# Computed Interface Changes in a Two-Helix Minibinder Against an ABM Domain-Containing Protein

One arginine stands out on the surface addressed here: it lies on a helix, exposed, with a glutamate close by and a second arginine further along. The target is an ABM domain-containing protein from Rhodospirillales; the ABM fold is named after antibiotic biosynthesis monooxygenases. The binder is a 67-residue minibinder that meets the site with two helices.

Target sequence: MVTEFADILVKPGMEQDFIAGAQKSKPLFLASKGCHGMSVQRLVEEPTRFVLLVQWESVAAHEAFRATEAFTQWRANVSACFEKPPQVWHGEVVI

Starting binder sequence: SEEEEFMRRWKEFQKEMQQMFEEFKRENRGGLSEEEARRAFRRYWYEKQDEFFFDMFREMRRRRRQQ

Computed backbone of the complex, before any changes:
């Protein structure tokens, strides 16, 4: 089990468009094999910056999702809102 | 159509990335374990994929504004 976390900087004024696109996209993630949850958080300290948090059974499950039409649809729903390309990591629980 | 162009460019991008990964493995055989090579290239692959989507949708929006 790993957590994908993506740093997403949104263009000022497009925050609600991003949130709506992410909401629309949540079923695409949840229907993906090996996905156990998806949420998006807005940074309190930096309101145009968001963190996408996805629970994946494995990194391989996330990589499989990236090859699907659902992933393409997710990016079509939100990428116009991005100020720059997202940066992505995977974390695993150690405590 | 824009959709057909997108799918064509997306497939070519995926093919290029697979070729680069095979070259990366050959060039780093003595310096990294197989697992280390996969981890190192994975981050690079994500960066390039996310740049691809960012650039594609920026270009599509620019074209629509010019119409």

The arginine is target R66, its glutamate neighbor is E63 and the second arginine is R75. In the starting design, binder helix 2 supplied most of the contacts: Y46, Q49 and D50 gathered around R66, while F53, F54 and F57 lay along the target surface from F71 to P85. Helix 1 contributed mainly F6, against target T72. Structures and binding effects alike were computed by a structure prediction model judging the interface, and none was measured.

## 1. Y46D + Q49M + F53D

All three edits fell on binder helix 2. Y46 hydrogen-bonded to target E63 and lay against E63, R66 and H90. Q49 hydrogen-bonded to R66, including its backbone, and F53 covered target F71, T72 and R75.

The variant was predicted to destabilize the complex severely, so the starting design remained the best design so far. The model did not settle on a placement, leaving no new contacts to read. A plausible factor is that two aromatic rings became acids, one of them near the acidic E63, but the three edits cannot be separated.

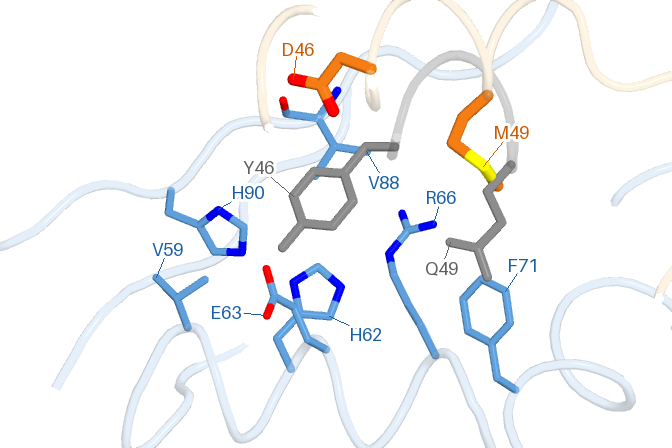
Y46D and Q49M, laid onto the earlier design's pose, near target E63, R66 and H90, with the old side chains gray, the new ones orange and the target's residues blue. The close-ups each come from a single predicted structure, whose polar contacts are dashed; the text counts only contacts that most of the models share.

## 2. R43Q + Q49M + D50E

Binder R43 made only slight contact with target Q87, V88 and W89. Q49 held R66 through hydrogen bonds and direct contact. D50 formed salt bridges with target R66 and R75 and touched P86.

This variant was a far poorer predicted binder than the best design so far, and was not carried forward. Again the binder had no reliable placement. D50E preserved the negative charge, whereas Q49M removed a polar group that had been bonded to R66; that loss may have contributed, though the combination does not isolate it.

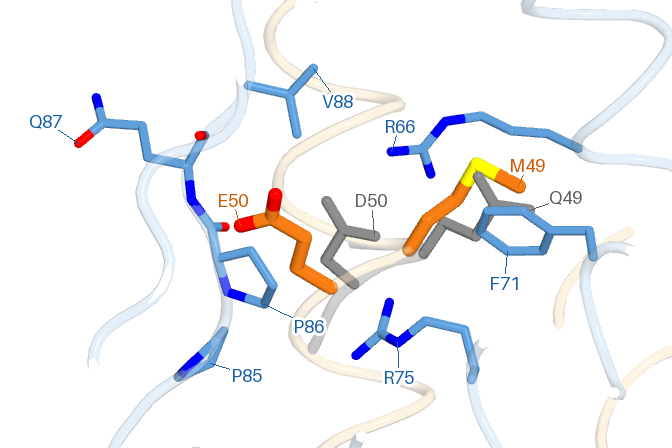
D50E and Q49M, laid onto the earlier design's pose, near target R66, R75 and P86.

## 3. R61Q

R61, near the end of binder helix 2, touched target A80 and hydrogen-bonded to its backbone. It also sat close to target K11, which carries the same positive charge.

Predicted binding was essentially unchanged, and the starting design was kept. Q61 still touched A80, but without the hydrogen bond. Elsewhere, binder R43 gained contact with target W89, and Q49 lost its bond to the backbone of R66. Relief from the like charge of K11 may have offset the lost hydrogen bonds.

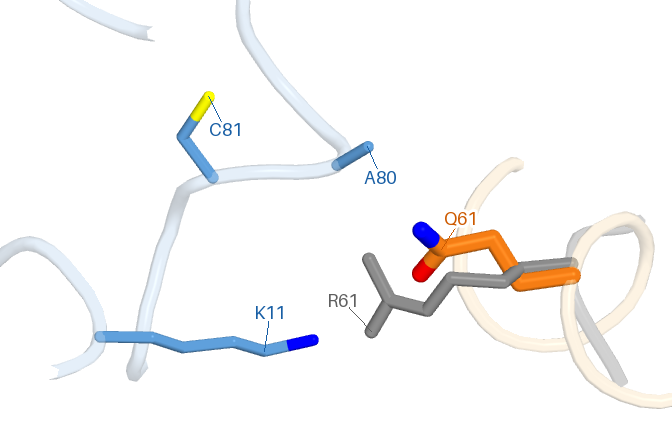
R61Q near target K11, A80 and C81.

## 4. R61Y

The same arginine was replaced by tyrosine, again starting from R61's contact and hydrogen bond with target A80 and its proximity to target K11.

The edit was predicted to stabilize the complex, and R61Y became the best design so far. Y61 rested against A80 without the former hydrogen bond. Like glutamine, tyrosine removed the positive charge near K11; its larger aromatic surface against A80 may account for the difference between the two.

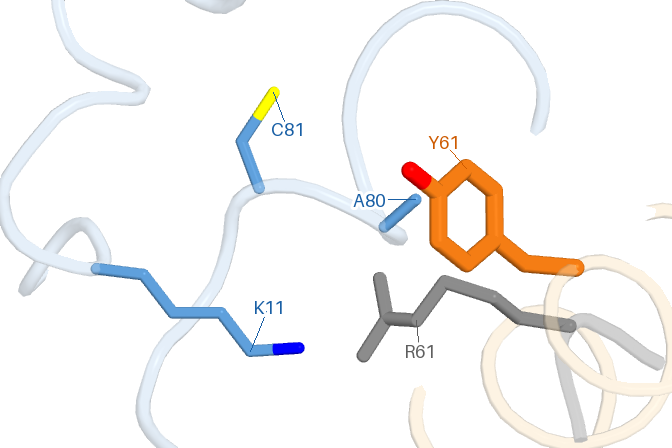
R61Y near target K11, A80 and C81.

## 5. D50N

D50, midway along binder helix 2, formed salt bridges with target R66 and R75. Its backbone also hydrogen-bonded to R75, and it touched P86.

With asparagine, the design was expected to be a weaker binder, so D50 was retained. N50 kept the same neighbors and hydrogen-bonded to R66, R75 and the backbone of P86. The likely cost was the negative charge: hydrogen bonds remained, but the salt bridges to two arginines did not.

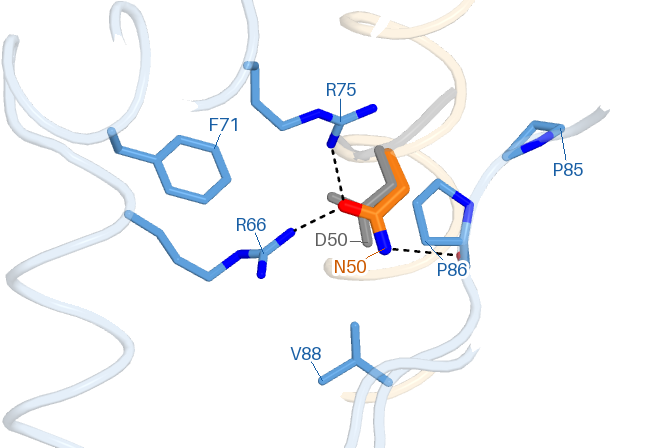
D50N near target R66, R75 and P86.

## 6. F6L + D50S + F57A

F6 on binder helix 1 lay against target T72. D50 paired with target R66 and R75, and F57 on helix 2 covered target R75, A76 and S79.

The complex was predicted to be strongly destabilized, and the best design so far stayed as it was. No dependable placement emerged, so the new contacts are unknown. Serine could not replace the charge of D50 opposite the two arginines, a probable handicap, but the edits to F6 and F57 came with it and their shares are unresolved.

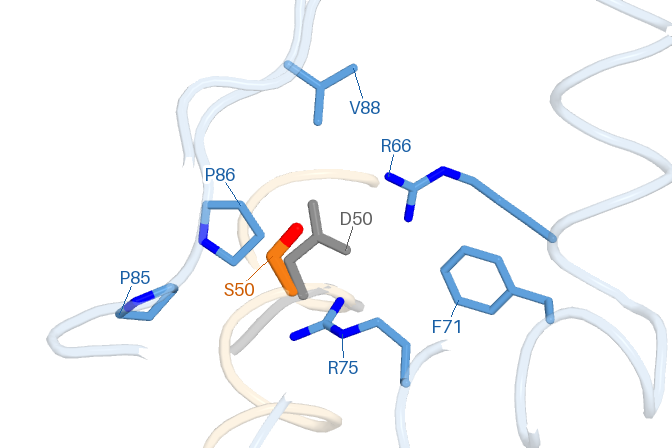
D50S, laid onto the earlier design's pose, near target R66, R75 and P86.

## 7. Q49D

Binder Q49 hydrogen-bonded to both the side chain and the backbone of target R66 and lay against that residue.

The variant was predicted to bind more weakly and was set aside. D49 formed a salt bridge with R66 but lost the close contact and the backbone hydrogen bond. New contacts appeared on helix 1, from M7 to target E69 and T72 and from W10 to target F71. The shorter aspartate probably gave up more at R66 than its charge returned.

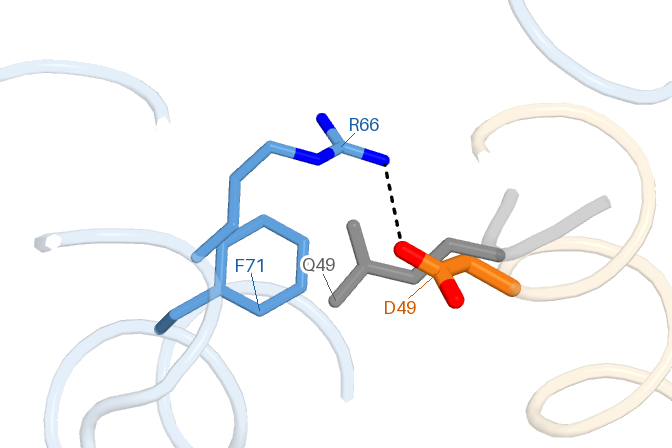
Q49D near target R66 and F71.

## 8. W10H

W10, on binder helix 1, made only marginal contact with target R66.

Histidine here gave a better predicted binder, and W10H joined R61Y in the best design so far. H10 itself had no lasting contact with the target, so the contacts do not explain the gain.

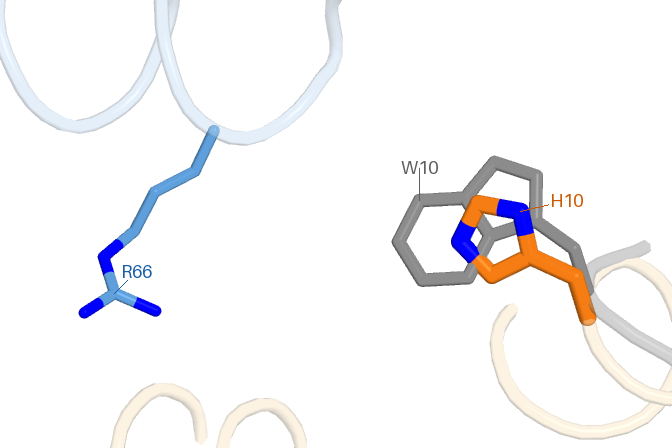
W10H near target R66.

## 9. E3L + M7I + F57A

Two edits lay on binder helix 1, where neither E3 nor M7 had a steady target contact. The third replaced F57 on helix 2, which covered target R75, A76 and S79.

Together they were predicted to stabilize the complex, and all three were carried forward. L3 met target Q73, and I7 met E69 and T72, while A57 kept only S79. F6 also reached A76, H10 hydrogen-bonded to T72, and Y46 touched V88. The smaller A57 may have let helix 1 sit closer to the target, but no single edit can be credited.

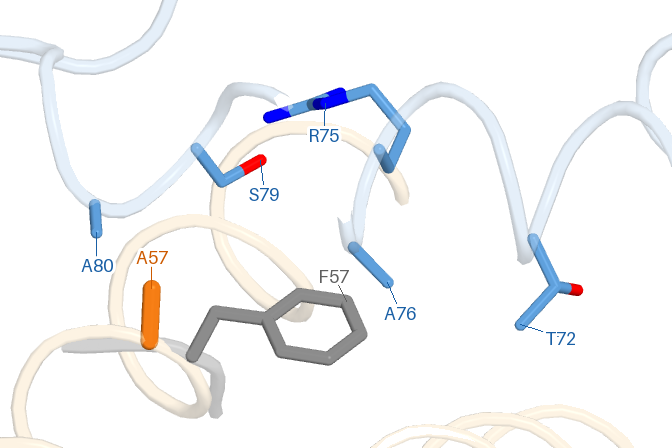
F57A near target T72, R75, A76 and S79.

## 10. Q14W

Binder Q14, on helix 1, touched target A67 and hydrogen-bonded to its backbone.

The edit was predicted to destabilize the complex, so Q14 was kept. W14 still touched A67, without the hydrogen bond. Binder W45 gained contact with target E63 and R66, and Y46 gained a hydrogen bond to E63 but lost V88. The large ring may have been too bulky for its place beside the small A67.

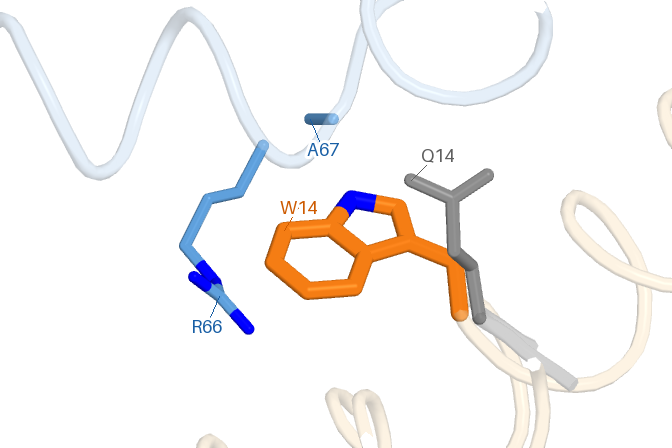
Q14W near target R66 and A67.

## 11. Q14L

The same position was tested with leucine, in place of a glutamine that touched target A67 and bonded to its backbone.

This was predicted to make no appreciable difference, and Q14 stayed. L14 kept the contact with A67 but not the hydrogen bond; H10 gained one to the backbone of R66, and W45 touched R66. Nonpolar contact from a mid-sized side chain may have made up for the lost bond, which also suggests that this bond alone was not what the tryptophan variant lacked.

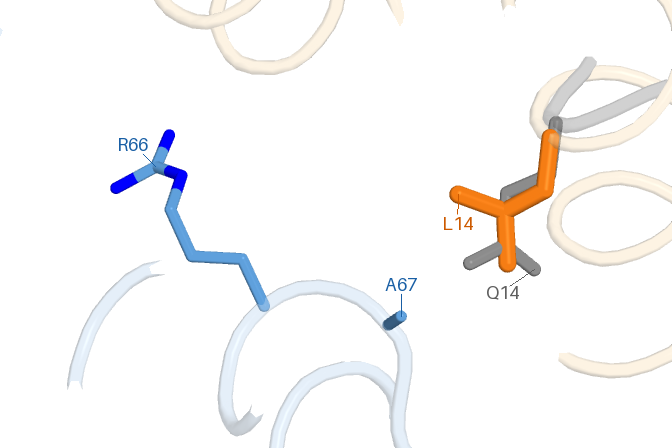
Q14L near target R66 and A67.

## 12. D50E

D50 still formed salt bridges with target R66 and R75 and touched P86. Glutamate has the same charge on a longer side chain.

The longer acid made a poorer predicted binder, and D50 was retained. E50 kept both salt bridges and the contact with P86. Y46 gained a hydrogen bond to E63, while R42 lost contact with E63 and Q49 lost contact with F71. Since the direct contacts were preserved, the extra length may have disturbed the surrounding fit.

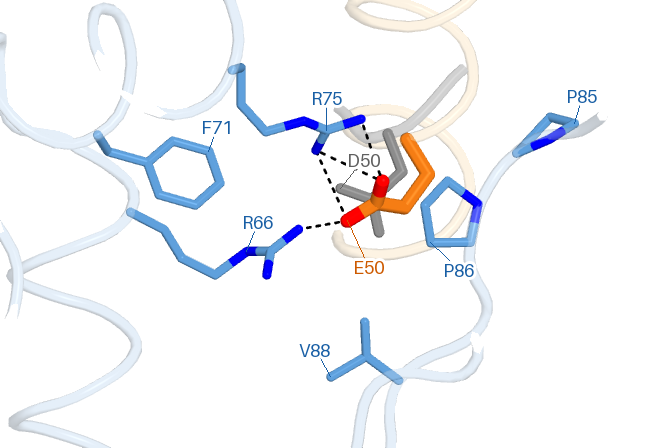
D50E near target R66, R75 and P86.

## 13. F6L

F6 on binder helix 1 now lay against both target T72 and A76.

Leucine was predicted to bind more tightly, and F6L entered the best design so far. L6 touched the same two residues. The list of contacts therefore does not explain the gain, though a smaller nonpolar side chain may suit this patch of small residues better.

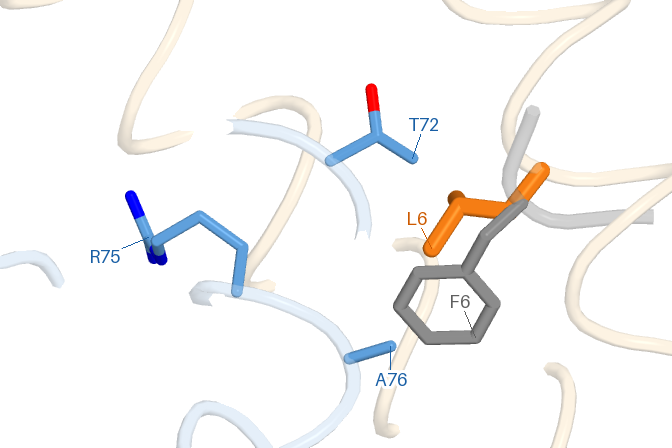
F6L near target T72, R75 and A76.

## 14. E4A

E4, near the start of binder helix 1, had no steady contact with the target.

Removing its charged side chain was expected to leave binding about the same, and E4 was kept. A4 made no steady contact either, in keeping with a position outside the interface.

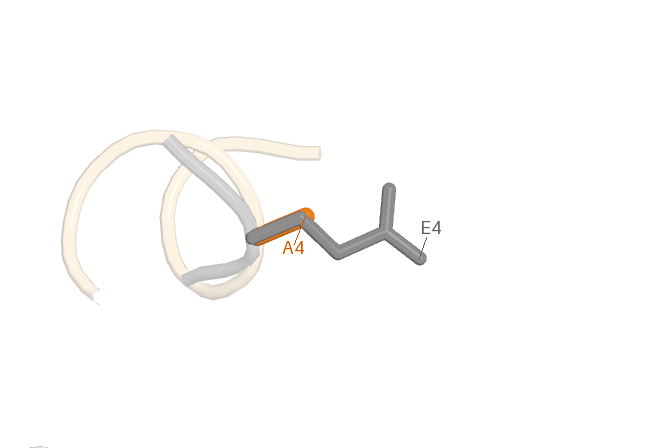
E4A, with no target residue close enough to be drawn.

## 15. L6H + D50W

L6 touched target T72 and A76 from binder helix 1. On helix 2, D50 held target R66 and R75 by salt bridges and touched P86.

The pair was predicted to weaken binding greatly, and neither edit was kept. H6 retained only a trace of contact with T72. W50 lay against K84, P85 and P86 but lost both salt bridges; Q49 also lost contact with R66, E51 with P85 and F54 with F82. Binder K11 gained contact with target E69, and W45 with E63 and R66. Losing the acid opposite two arginines is a likely contributor, with L6H's share unresolved.

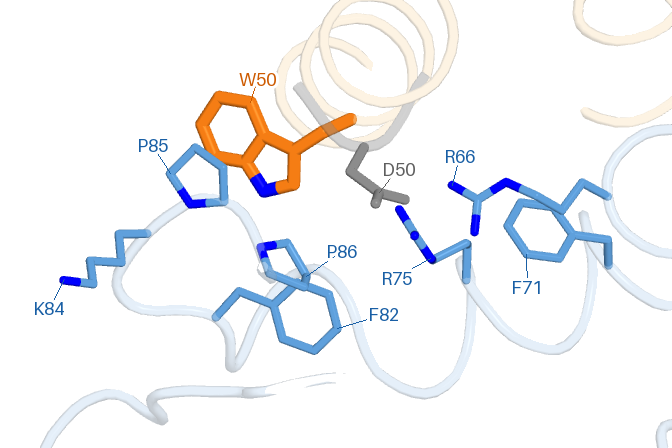
D50W near target R66, R75, K84, P85 and P86.

## 16. Y46K

Binder Y46 lay among target H62, E63, R66 and H90, near the middle of the interface.

Lysine was predicted to destabilize the complex drastically, and Y46 was retained. The model gave no trustworthy placement, so K46's contacts cannot be described. The edit removed an aromatic ring and brought a positive charge toward R66, either of which could plausibly have hurt.

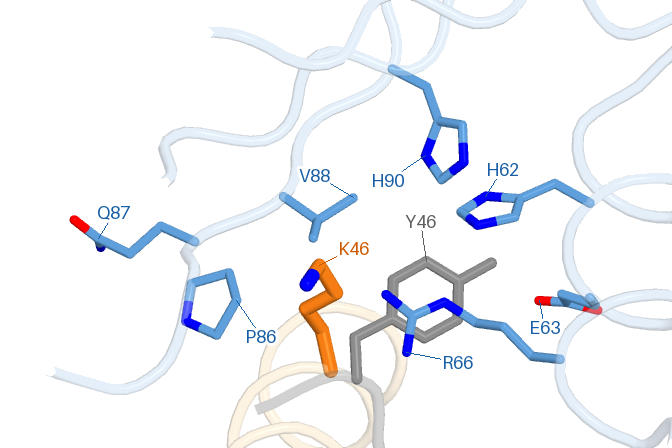
Y46K, laid onto the earlier design's pose, near target H62, E63, R66 and H90.

## 17. M20E + M60F

M20 on binder helix 1 and M60 on helix 2 both lacked steady target contacts.

The variant was expected to be a stronger binder, and both edits were carried forward. Neither E20 nor F60 gained a steady contact, and E51 lost its contact with target P85. The interface contacts offer no explanation, and the two edits were not tested apart.

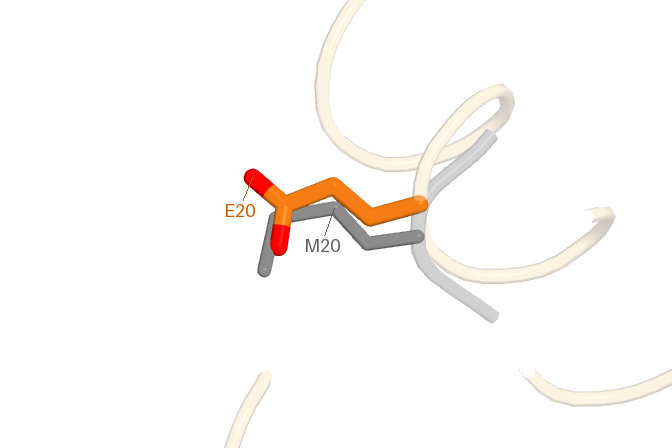
M20E, with no target residue close enough to be drawn.

## 18. R42A + Q49V + F54Y

R42 formed a salt bridge with target E63 and touched V59. Q49 hydrogen-bonded to R66 and lay against R66 and F71, while F54 covered F82, E83, K84 and P85.

The combination was a poorer predicted binder and was not kept. A42 and V49 retained only weak contacts. Y54 held all four of its neighbors and added a hydrogen bond to the backbone of E83. H10 gained contacts at R66 and A67, and W45 at E63, but Y46 lost H62 and V88. Loss of polar and charged pairing at 42 and 49 probably outweighed the gains.

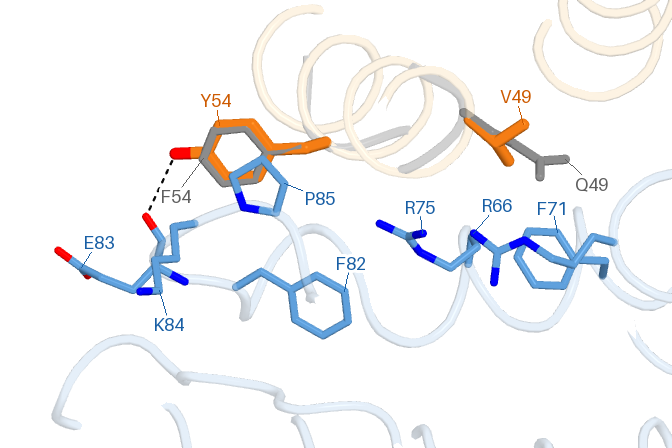
F54Y and Q49V near target R66, F71, F82, E83, K84 and P85.

## 19. Y46N + F54H

Y46 now touched target H62, E63, R66, V88 and H90. F54 lay against F82, E83, K84 and P85.

This variant was predicted to bind more weakly, and both original residues stayed. N46 hydrogen-bonded to R66 through its side chain and backbone but touched no other target residue. H54 kept K84 and P85 only. The smaller side chains probably covered less of the target, though the edits were not separated.

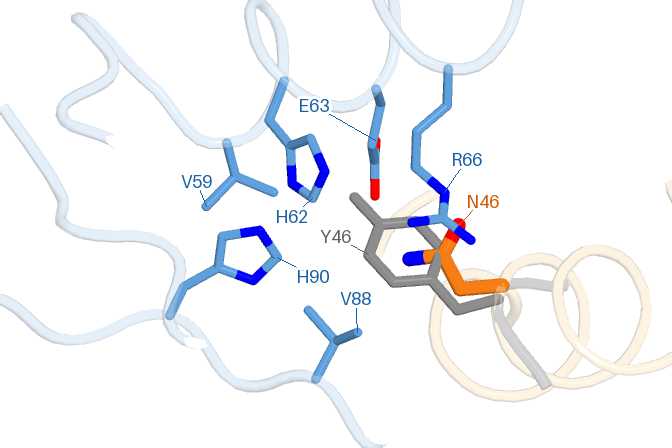
Y46N near target H62, E63, R66, V88 and H90.

## Final design

The overall best was the design reached with M20E + M60F, which also carried R61Y, W10H, E3L, M7I, F57A and F6L. It was predicted to bind far more tightly than the starting design.

Final binder sequence: SELEELIRRHKEFQKEMQQEFEEFKRENRGGLSEEEARRAFRRYWYEKQDEFFFDMAREFYRRRRQQ

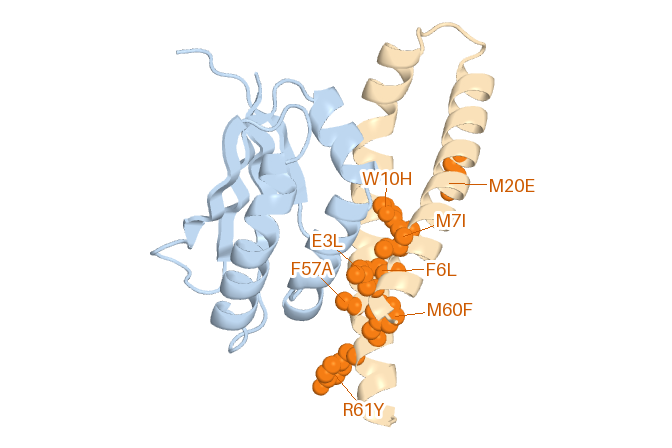
The whole final complex, with the target pale blue, the binder pale orange and the side chains that differ from the start shown as orange spheres.

## What this target wants from a binder

The predictions favored an acid opposite target R66 and R75, and specifically aspartate at binder position 50. Asparagine lost the charge and glutamate changed the length; each was predicted to be worse alone. Serine and tryptophan appeared only in combinations that fared far worse.

At position 46, the predictions favored a tyrosine spanning E63, R66 and H90. Lysine alone was strongly disfavored, and the aspartate and asparagine combinations also lost ground. Beside it, glutamine at 49 suited R66 better than aspartate; methionine and valine are doubtful choices, seen only in losing combinations. R42 paired with E63 in the final model, but its importance was never isolated.

On helix 1, the predictions favored modest nonpolar side chains. Leucine at 6 improved on phenylalanine against T72 and A76. L3 and I7 added contacts with Q73, E69 and T72, but their gain was shared with F57A. At position 14, beside A67, glutamine and leucine were about equal, while tryptophan was too much.

Aromatic residues at 53 and 54 covered F71 through R75 and F82 through P85 in the final model, though neither was tested alone. At 61, tyrosine was favored over arginine, which sat near the positive charge of target K11. The gains from W10H and from M20E + M60F remain unexplained by contacts, so they are better treated as observations about this design than as rules for the target.